The target is a DUF5666 domain-containing protein from the Terrabacteria group.

Target sequence: MLPAQASDRDAAPVGRMTVEGSDIICRGVVVARGPNLIVVLDTGETRIIIIISATTRFHGFRASWAALQANDRVVIVGQANGDGTVAAREVQVIGVSR

Starting nanobody, numbered sequentially along the chain: QVQLVESGGGLVQAGGSLRLSCAASGFVSSIRMTHWYRQAPGKEREWVAAIFTRSGSAHYADSVKGRFTISRDNAKNTVYLQMNSLKPEDTAVYYCNVDVQLSRDEKKSYWGQGTQVTVSS

In silico complex, binder last:
Amino acid sequence: MLPAQASDRDAAPVGRMTVEGSDIICRGVVVARGPNLIVVLDTGETRIIIIISATTRFHGFRASWAALQANDRVVIVGQANGDGTVAAREVQVIGVSR
Amino acid sequence: QVQLVESGGGLVQAGGSLRLSCAASGFVSSIRMTHWYRQAPGKEREWVAAIFTRSGSAHYADSVKGRFTISRDNAKNTVYLQMNSLKPEDTAVYYCNVDVQLSRDEKKSYWGQGTQVTVSS
């Protein structure tokens, strides 16, 4: 479900994202990286811009920002930023390509 | 439903600049985010930049951050990619792509035909 405060497609994640309390949960595949971001393709074929910060924690098959790769499957827990992006608190890498 | 036409590609010397345009038509009010991708010969398609339609928030791949700027003219339903300090490795066909939300649960993306950028040394 979308957050209670979200009412617009640009202000909140769309597709298969869920809201649990104040958290946004995104599930998908990493398709790109920027300096402080990843682009995640969710199962609804929507791309989500995830902002990575110094406090973002990494878990699972890849345990750091530096180790994260394109085509990794991830679950992201974070918060909506209001500009359409999601600020990642945690990134769980649940699958890596072979 | 949404048609995209890229333009502005061409041949330019290394260090030069070029501005690409992506003109959208059709059901443009549903466009959530516009992306630029590129594909060099023999390589996979690579994400370059994106801009959110409503907020105007812009985001870039590592390889182009600081050299490329994505922007949007809402009145013309057109997204631009200003490419500065071009390098031979920027040579590619550049594609625009849009994410649209047709309903709360219905989403699609659309691709343009591409425009060639060639950067000579």

Every structure and binding outcome here is a computer prediction, not a measurement.

## Design 1: p.Ser57Tyr + p.Asn97Ser

The binder's Ser57, in CDR2, hydrogen-bonds to and rests against the target's loop residue Asp83, while Asn97 in CDR3 hydrogen-bonds to the target's Arg47. Once both mutations are introduced, the nanobody becomes a much weaker predicted binder. No reliable pose emerges. Tyrosine may be too bulky, but the two effects can't be separated.

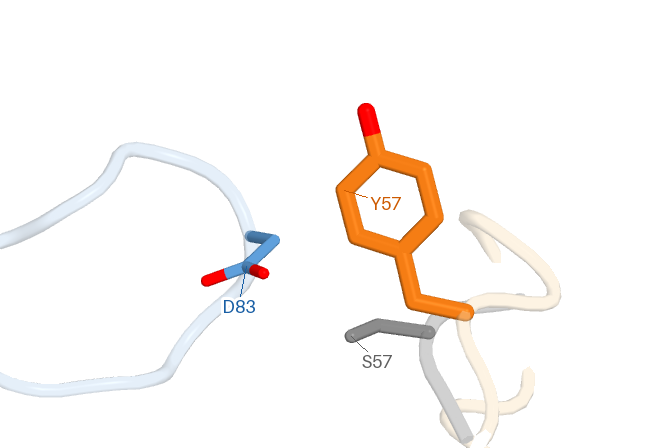
The p.Ser57Tyr site beside target Asp83, with the old side chain gray, the new one orange and target residues blue. Here and below, any dashes link polar atoms that lie close in one sampled model; a bond that most other predictions lack is treated as absent in the text.

## Design 2: p.Arg32Asn + p.Asp99Glu

Both original residues hold the target's Arg47: Arg32 in CDR1 hydrogen-bonds to its backbone, and Asp99 in CDR3 forms a salt bridge with it. Binding-wise, the variant is predicted to be badly impaired. Its placement is uncertain. Asparagine may fall short, or the longer glutamate may misplace the charge.

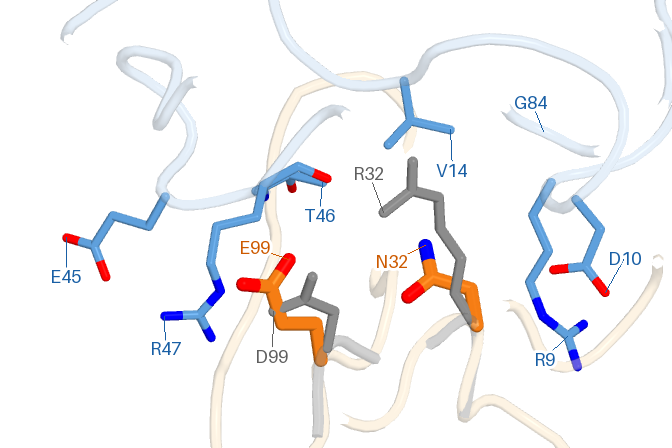
The p.Arg32Asn + p.Asp99Glu variant laid onto the earlier pose, near target Val14, Thr46 and Arg47.

## Design 3: p.Arg104Phe

Let's talk about p.Arg104Phe, at a CDR3 position with no lasting target contact. It is expected to hurt binding. The complex can't be placed with confidence, and the contacts don't explain why.

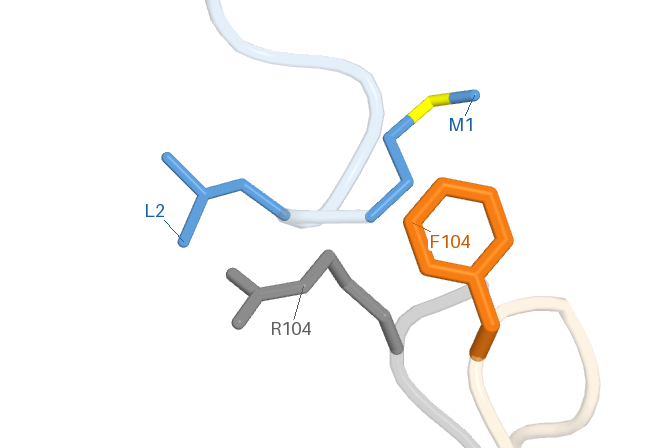
The p.Arg104Phe site with target Met1 and Leu2.

## Design 4: p.Met33Phe

Met33 in CDR1 lies against Arg47 and Ile49 on a target strand. Per the model, phenylalanine here probably lowers affinity sharply. No trustworthy pose remains, perhaps because a rigid ring can't settle where flexible methionine does.

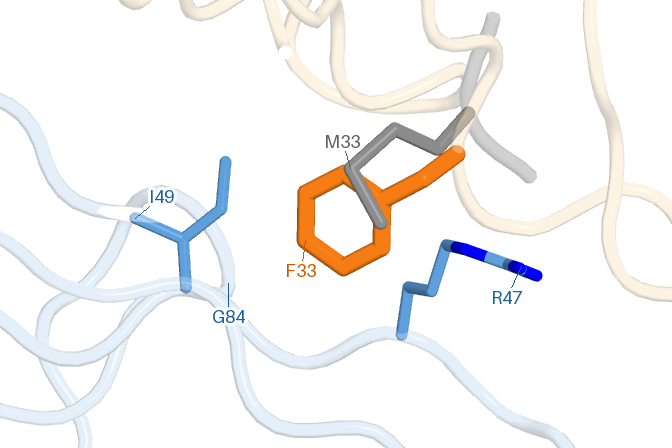
The p.Met33Phe site with target Arg47, Ile49 and Gly84.

## Design 5: p.Ser30Asp + p.Ser57Lys

Ser30 in CDR1 has no stable contact, while Ser57 bonds to the target's Asp83. With both replaced, the nanobody becomes a far weaker binder in the prediction. The pose is unresolved. Ser57 is the likelier culprit, though this pair can't show that.

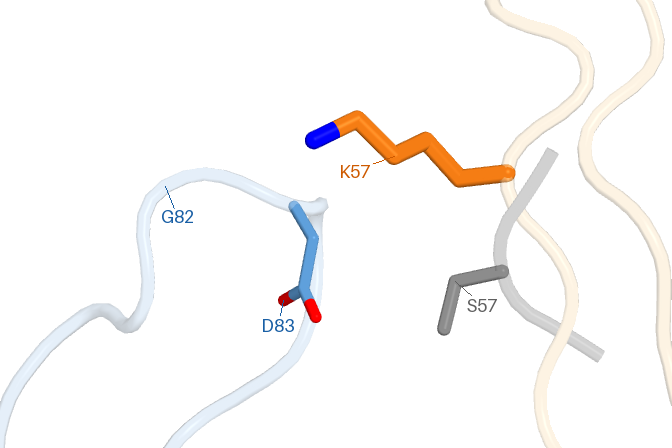
The p.Ser57Lys site with target Gly82 and Asp83.

## Design 6: p.Ser57Lys

Now lysine alone replaces the serine that bonds to the target's Asp83. Computed binding is severely impaired, with no dependable pose, so this mutation suffices to do the damage. Opposite charges look attractive on paper, but lysine is probably too long for such a close contact.

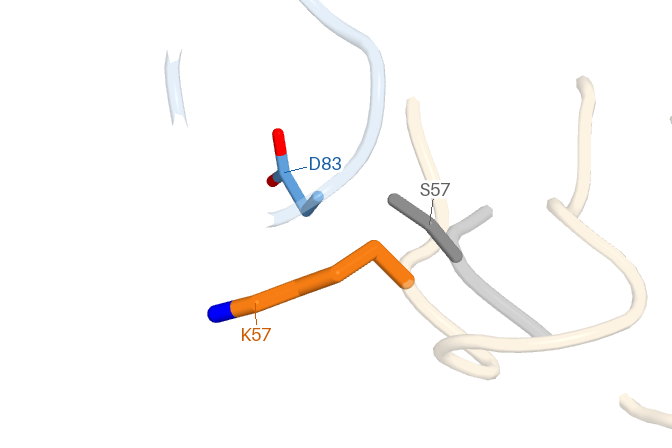
The p.Ser57Lys site with target Asp83.

## Design 7: p.Ala50Met + p.Lys107Leu

Next come Ala50 in CDR2, which grazes the target's Ile49, and Lys107 in CDR3, which brushes the target's Gly44 and Thr46. Mutating both is predicted to hurt binding greatly. No clear pose results. Methionine might crowd the interface, or leucine might suit its polar surroundings poorly.

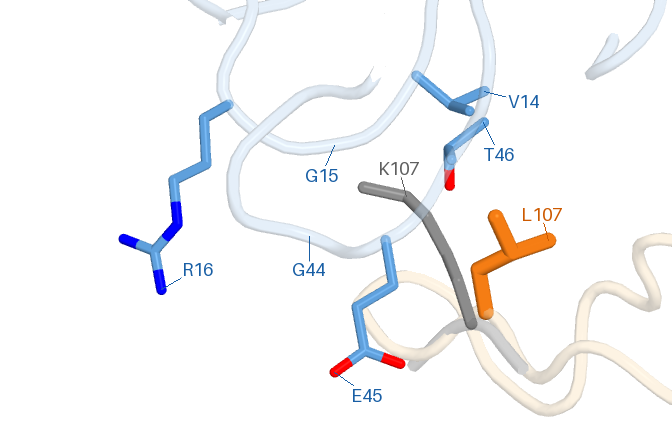
The p.Lys107Leu site laid onto the earlier pose, near target Gly44, Glu45 and Thr46.

## Design 8: p.Met33Trp + p.Phe52Tyr

Met33 touches the target's Arg47 and Ile49, and Phe52 in CDR2 covers the target's Ile49, Gly84 and Thr85. According to the model, this pair probably cuts affinity steeply. The docking is unreliable. Both side chains grow, so crowding is plausible, though neither can be singled out.

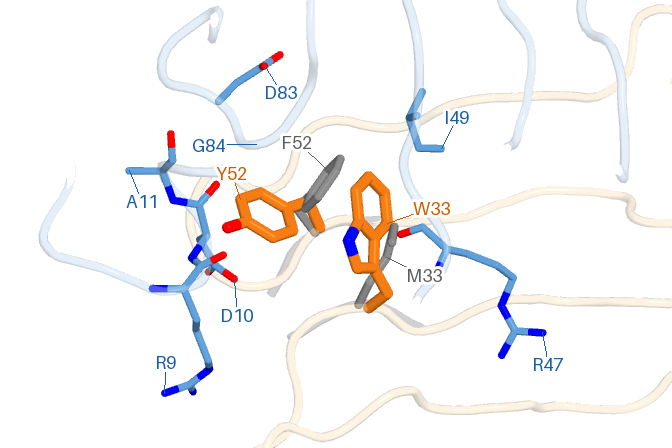
The p.Met33Trp + p.Phe52Tyr variant laid onto the earlier pose, near target Arg47, Ile49 and Gly84.

## Design 9: p.Phe52Thr

This mutation replaces the ring that lies over the target's Ile49, Gly84 and Thr85. Once threonine is in, the nanobody becomes a much weaker predicted binder. It finds no convincing pose, likely because a small side chain leaves that patch uncovered.

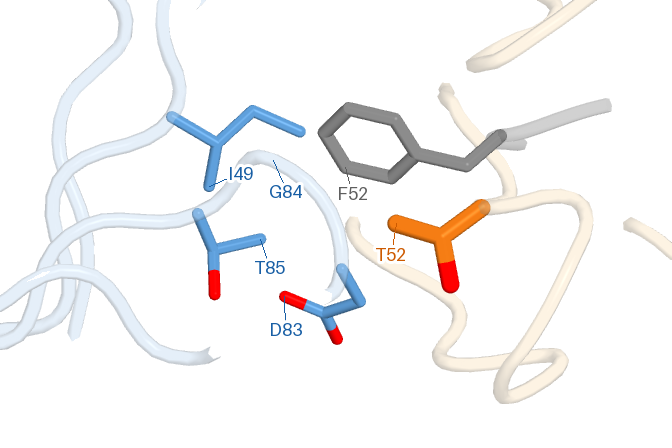
The p.Phe52Thr site with target Ile49, Asp83, Gly84 and Thr85.

## Design 10: p.Lys107Gln

Lys107 only skims the target's Gly44 and Thr46. With glutamine there, modelled binding is greatly improved, and this design replaces the starting nanobody as the running best. Gln107 settles against the target's Thr46, and the binder's Ser109 gains a hydrogen bond to the target's Arg47. A neutral, flexible, polar side chain may let CDR3 sit closer to this arginine-bearing surface.

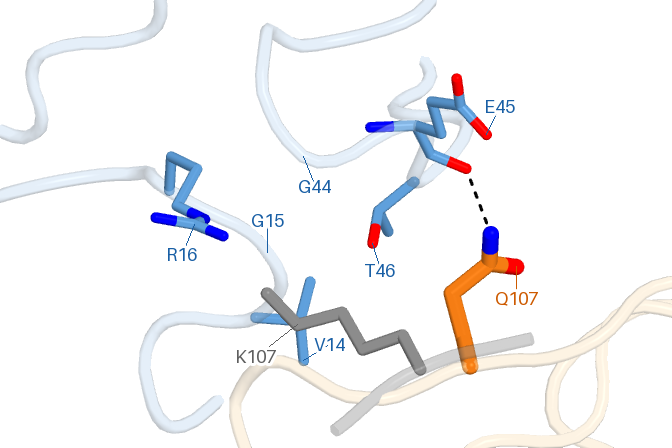
The p.Lys107Gln site with target Gly15, Arg16, Gly44 and Thr46.

## Design 11: p.Gln107His

Consider histidine in place of Gln107, which rests on the target's Thr46. It is expected to hurt binding badly relative to the running best. The pose becomes uncertain, suggesting that losing lysine's charge isn't enough and glutamine's shape matters too.

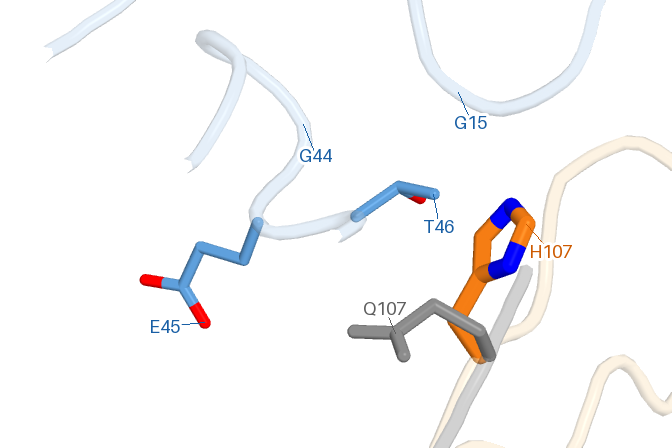
The p.Gln107His site laid onto the earlier pose, near target Gly15, Gly44 and Thr46.

## Design 12: p.Asn97Val

Asn97 hydrogen-bonds to the target's Arg47. Per the model, valine probably boosts affinity, and it joins Gln107 in the running best. Val97 only grazes the arginine, but the binder's His35 now hydrogen-bonds to it. The asparagine's bond is apparently dispensable, and valine, which favors strands, may steady the base of CDR3.

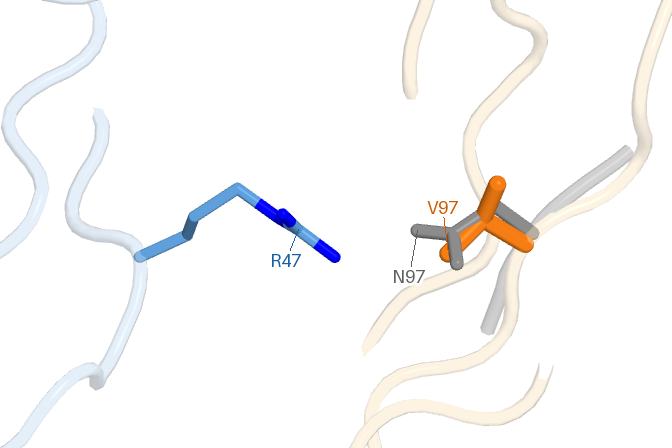
The p.Asn97Val site with target Arg47.

## Design 13: p.Ser57Asp

Ser57 still bonds to the target's Asp83. Once aspartate takes its place, the nanobody is predicted to bind far more weakly. No credible pose appears, and the two negative charges may repel. Since lysine also fares badly, the site seems to need something small and neutral.

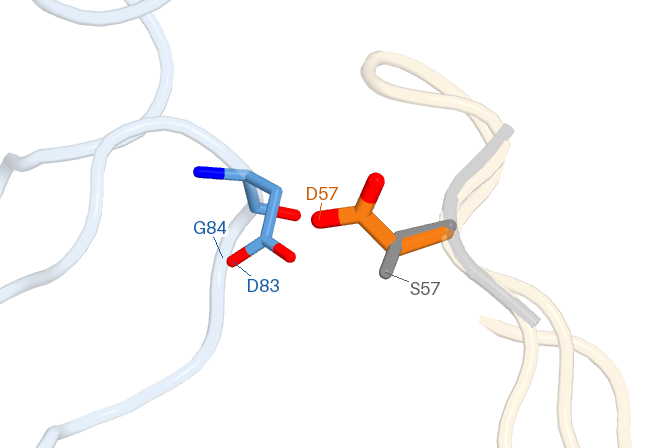
The p.Ser57Asp site laid onto the earlier pose, near target Asp83 and Gly84.

## Design 14: p.Ser55Asn

Ser55 in CDR2 sits against the target's Asp83 and hydrogen-bonds to its backbone. Binding-wise, the asparagine variant is heavily impaired in the prediction. The bond survives but the snug fit goes. The binder's His35 also loses its bond to target Arg47, and the binder's His59 leaves target Thr85. The larger side chain may shift CDR2, at a cost not repaid by parting the like charges of binder Arg54 and target Arg9.

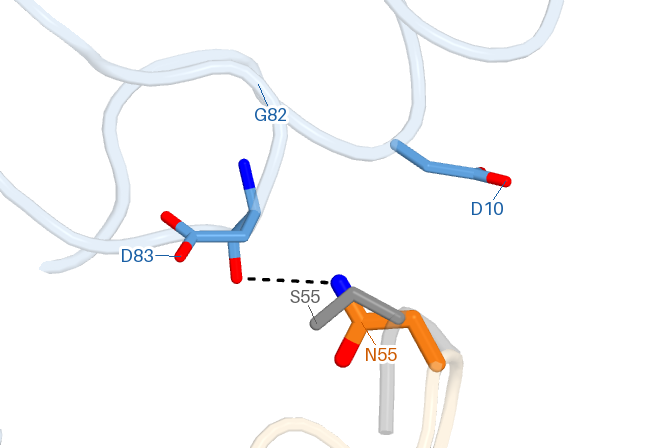
The p.Ser55Asn site with target Asp10, Gly82 and Asp83.

## Design 15: p.Val100Leu + p.Asp105Ser

Let's turn to two CDR3 residues: Val100 has no persistent contact, and Asp105 just brushes the target's Gly15. Mutating both is predicted to help binding, and the pair enters the running best.

Neither new residue holds the target steadily. Instead, the binder's Arg32 gains contact with target Val14 and a hydrogen bond to target Thr46, while the binder's Arg54 settles against target Asp10. The binder gives up Met33's contact and His35's bond with target Arg47, plus Arg104's backbone bond to target Gly15. The benefit looks indirect, perhaps from a reshaped loop, and can't be credited to either mutation alone.

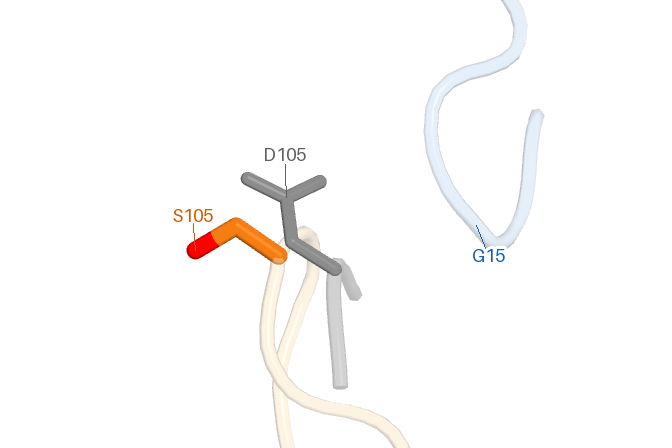
The p.Asp105Ser site with target Gly15.

## Design 16: p.Gln101Leu

Gln101 in CDR3 leans on the target's Val14. The model suggests leucine probably lowers affinity. Leu101 keeps that contact, and the bonds from binder His35 and Arg104 return. However, binder Arg32 loses its bond to target Thr46, and binder Asp99 loses one to the target's Arg47 backbone. This roughly reverses the previous trade, hinting that the lost bonds matter more.

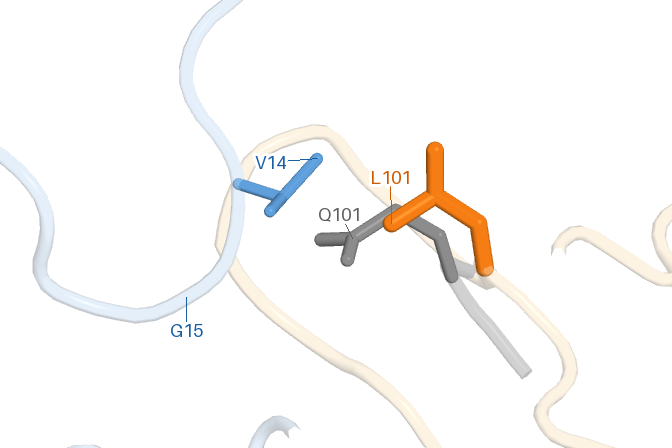
The p.Gln101Leu site with target Val14 and Gly15.

## Design 17: p.Ser57Lys + p.Ser109Gln

Ser57 bonds to the target's Asp83, and Ser109 in CDR3 now lightly touches the target's Glu45 and Arg47. With both mutations introduced, the nanobody becomes a far weaker predicted binder. There is no reliable pose. Lys57 was enough to cause this before, so we learn little about Gln109.

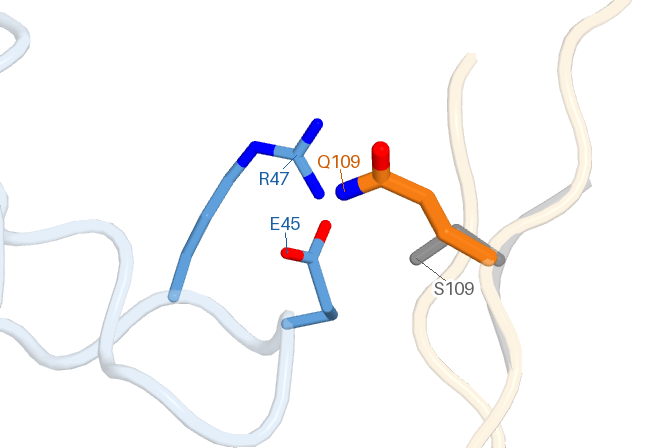
The p.Ser109Gln site laid onto the earlier pose, near target Glu45 and Arg47.

## Design 18: p.His35Glu

His35 in CDR1 lies against the target's Arg47. With glutamate there, computed binding is impaired. Glu35 keeps the contact and adds a salt bridge, yet binder Arg32 and Asp99 lose the same two hydrogen bonds as in design 16. A second acid may compete with Asp99 for the arginine and disturb the surrounding network.

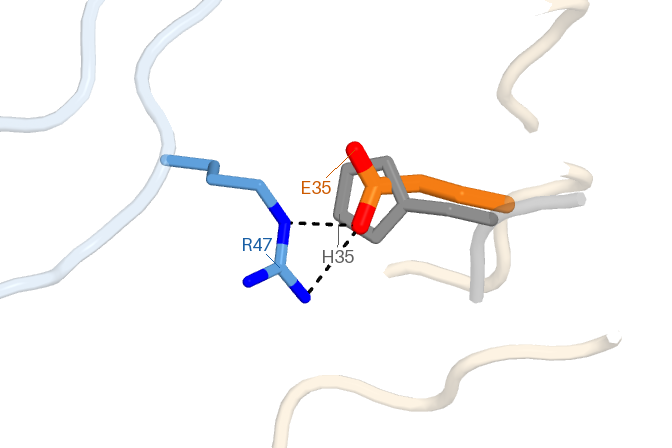
The p.His35Glu site with target Arg47.

## What this target wants

The best overall is design 15, carrying p.Asn97Val + p.Val100Leu + p.Asp105Ser + p.Lys107Gln. It has a confidently modelled interface and is predicted to bind far better than the starting nanobody.

Final sequence: QVQLVESGGGLVQAGGSLRLSCAASGFVSSIRMTHWYRQAPGKEREWVAAIFTRSGSAHYADSVKGRFTISRDNAKNTVYLQMNSLKPEDTAVYYCVVDLQLSRSEQKSYWGQGTQVTVSS

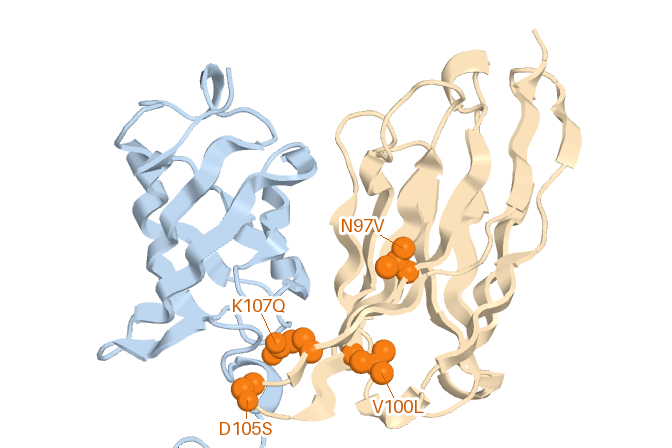
The final complex, with the target pale blue, the binder pale orange and side chains that differ from the start as orange spheres.

The predictions favor an interface built around the target's Arg47. The binder's Asp99 supplies the salt bridge, Tyr37 a hydrogen bond and neutral His35 close contact, while Arg32 and Asp99 bond to the target backbone there. Beside the target's Ile49, they favor flexible Met33 and aromatic Phe52 on the binder, and at the target's Asp83, small serines at binder positions 55 and 57.

The binder's framework contributes too, though it goes untested: Trp47 covers the target's Ala32, Leu37 and Val39, and Asp62 and Lys65 meet the target's Pro35.

In CDR3, the predictions favor valine at 97, the Leu100 and Ser105 pair, and glutamines at 101 and 107. Gln107 ends up against the target's Gly15 and Thr46, bonded to the target's Gly44 backbone. They disfavor rings at binder positions 33, 104 and 107, shrinking Phe52, enlarging or charging the two serines, and adding a salt bridge at the expense of established hydrogen bonds.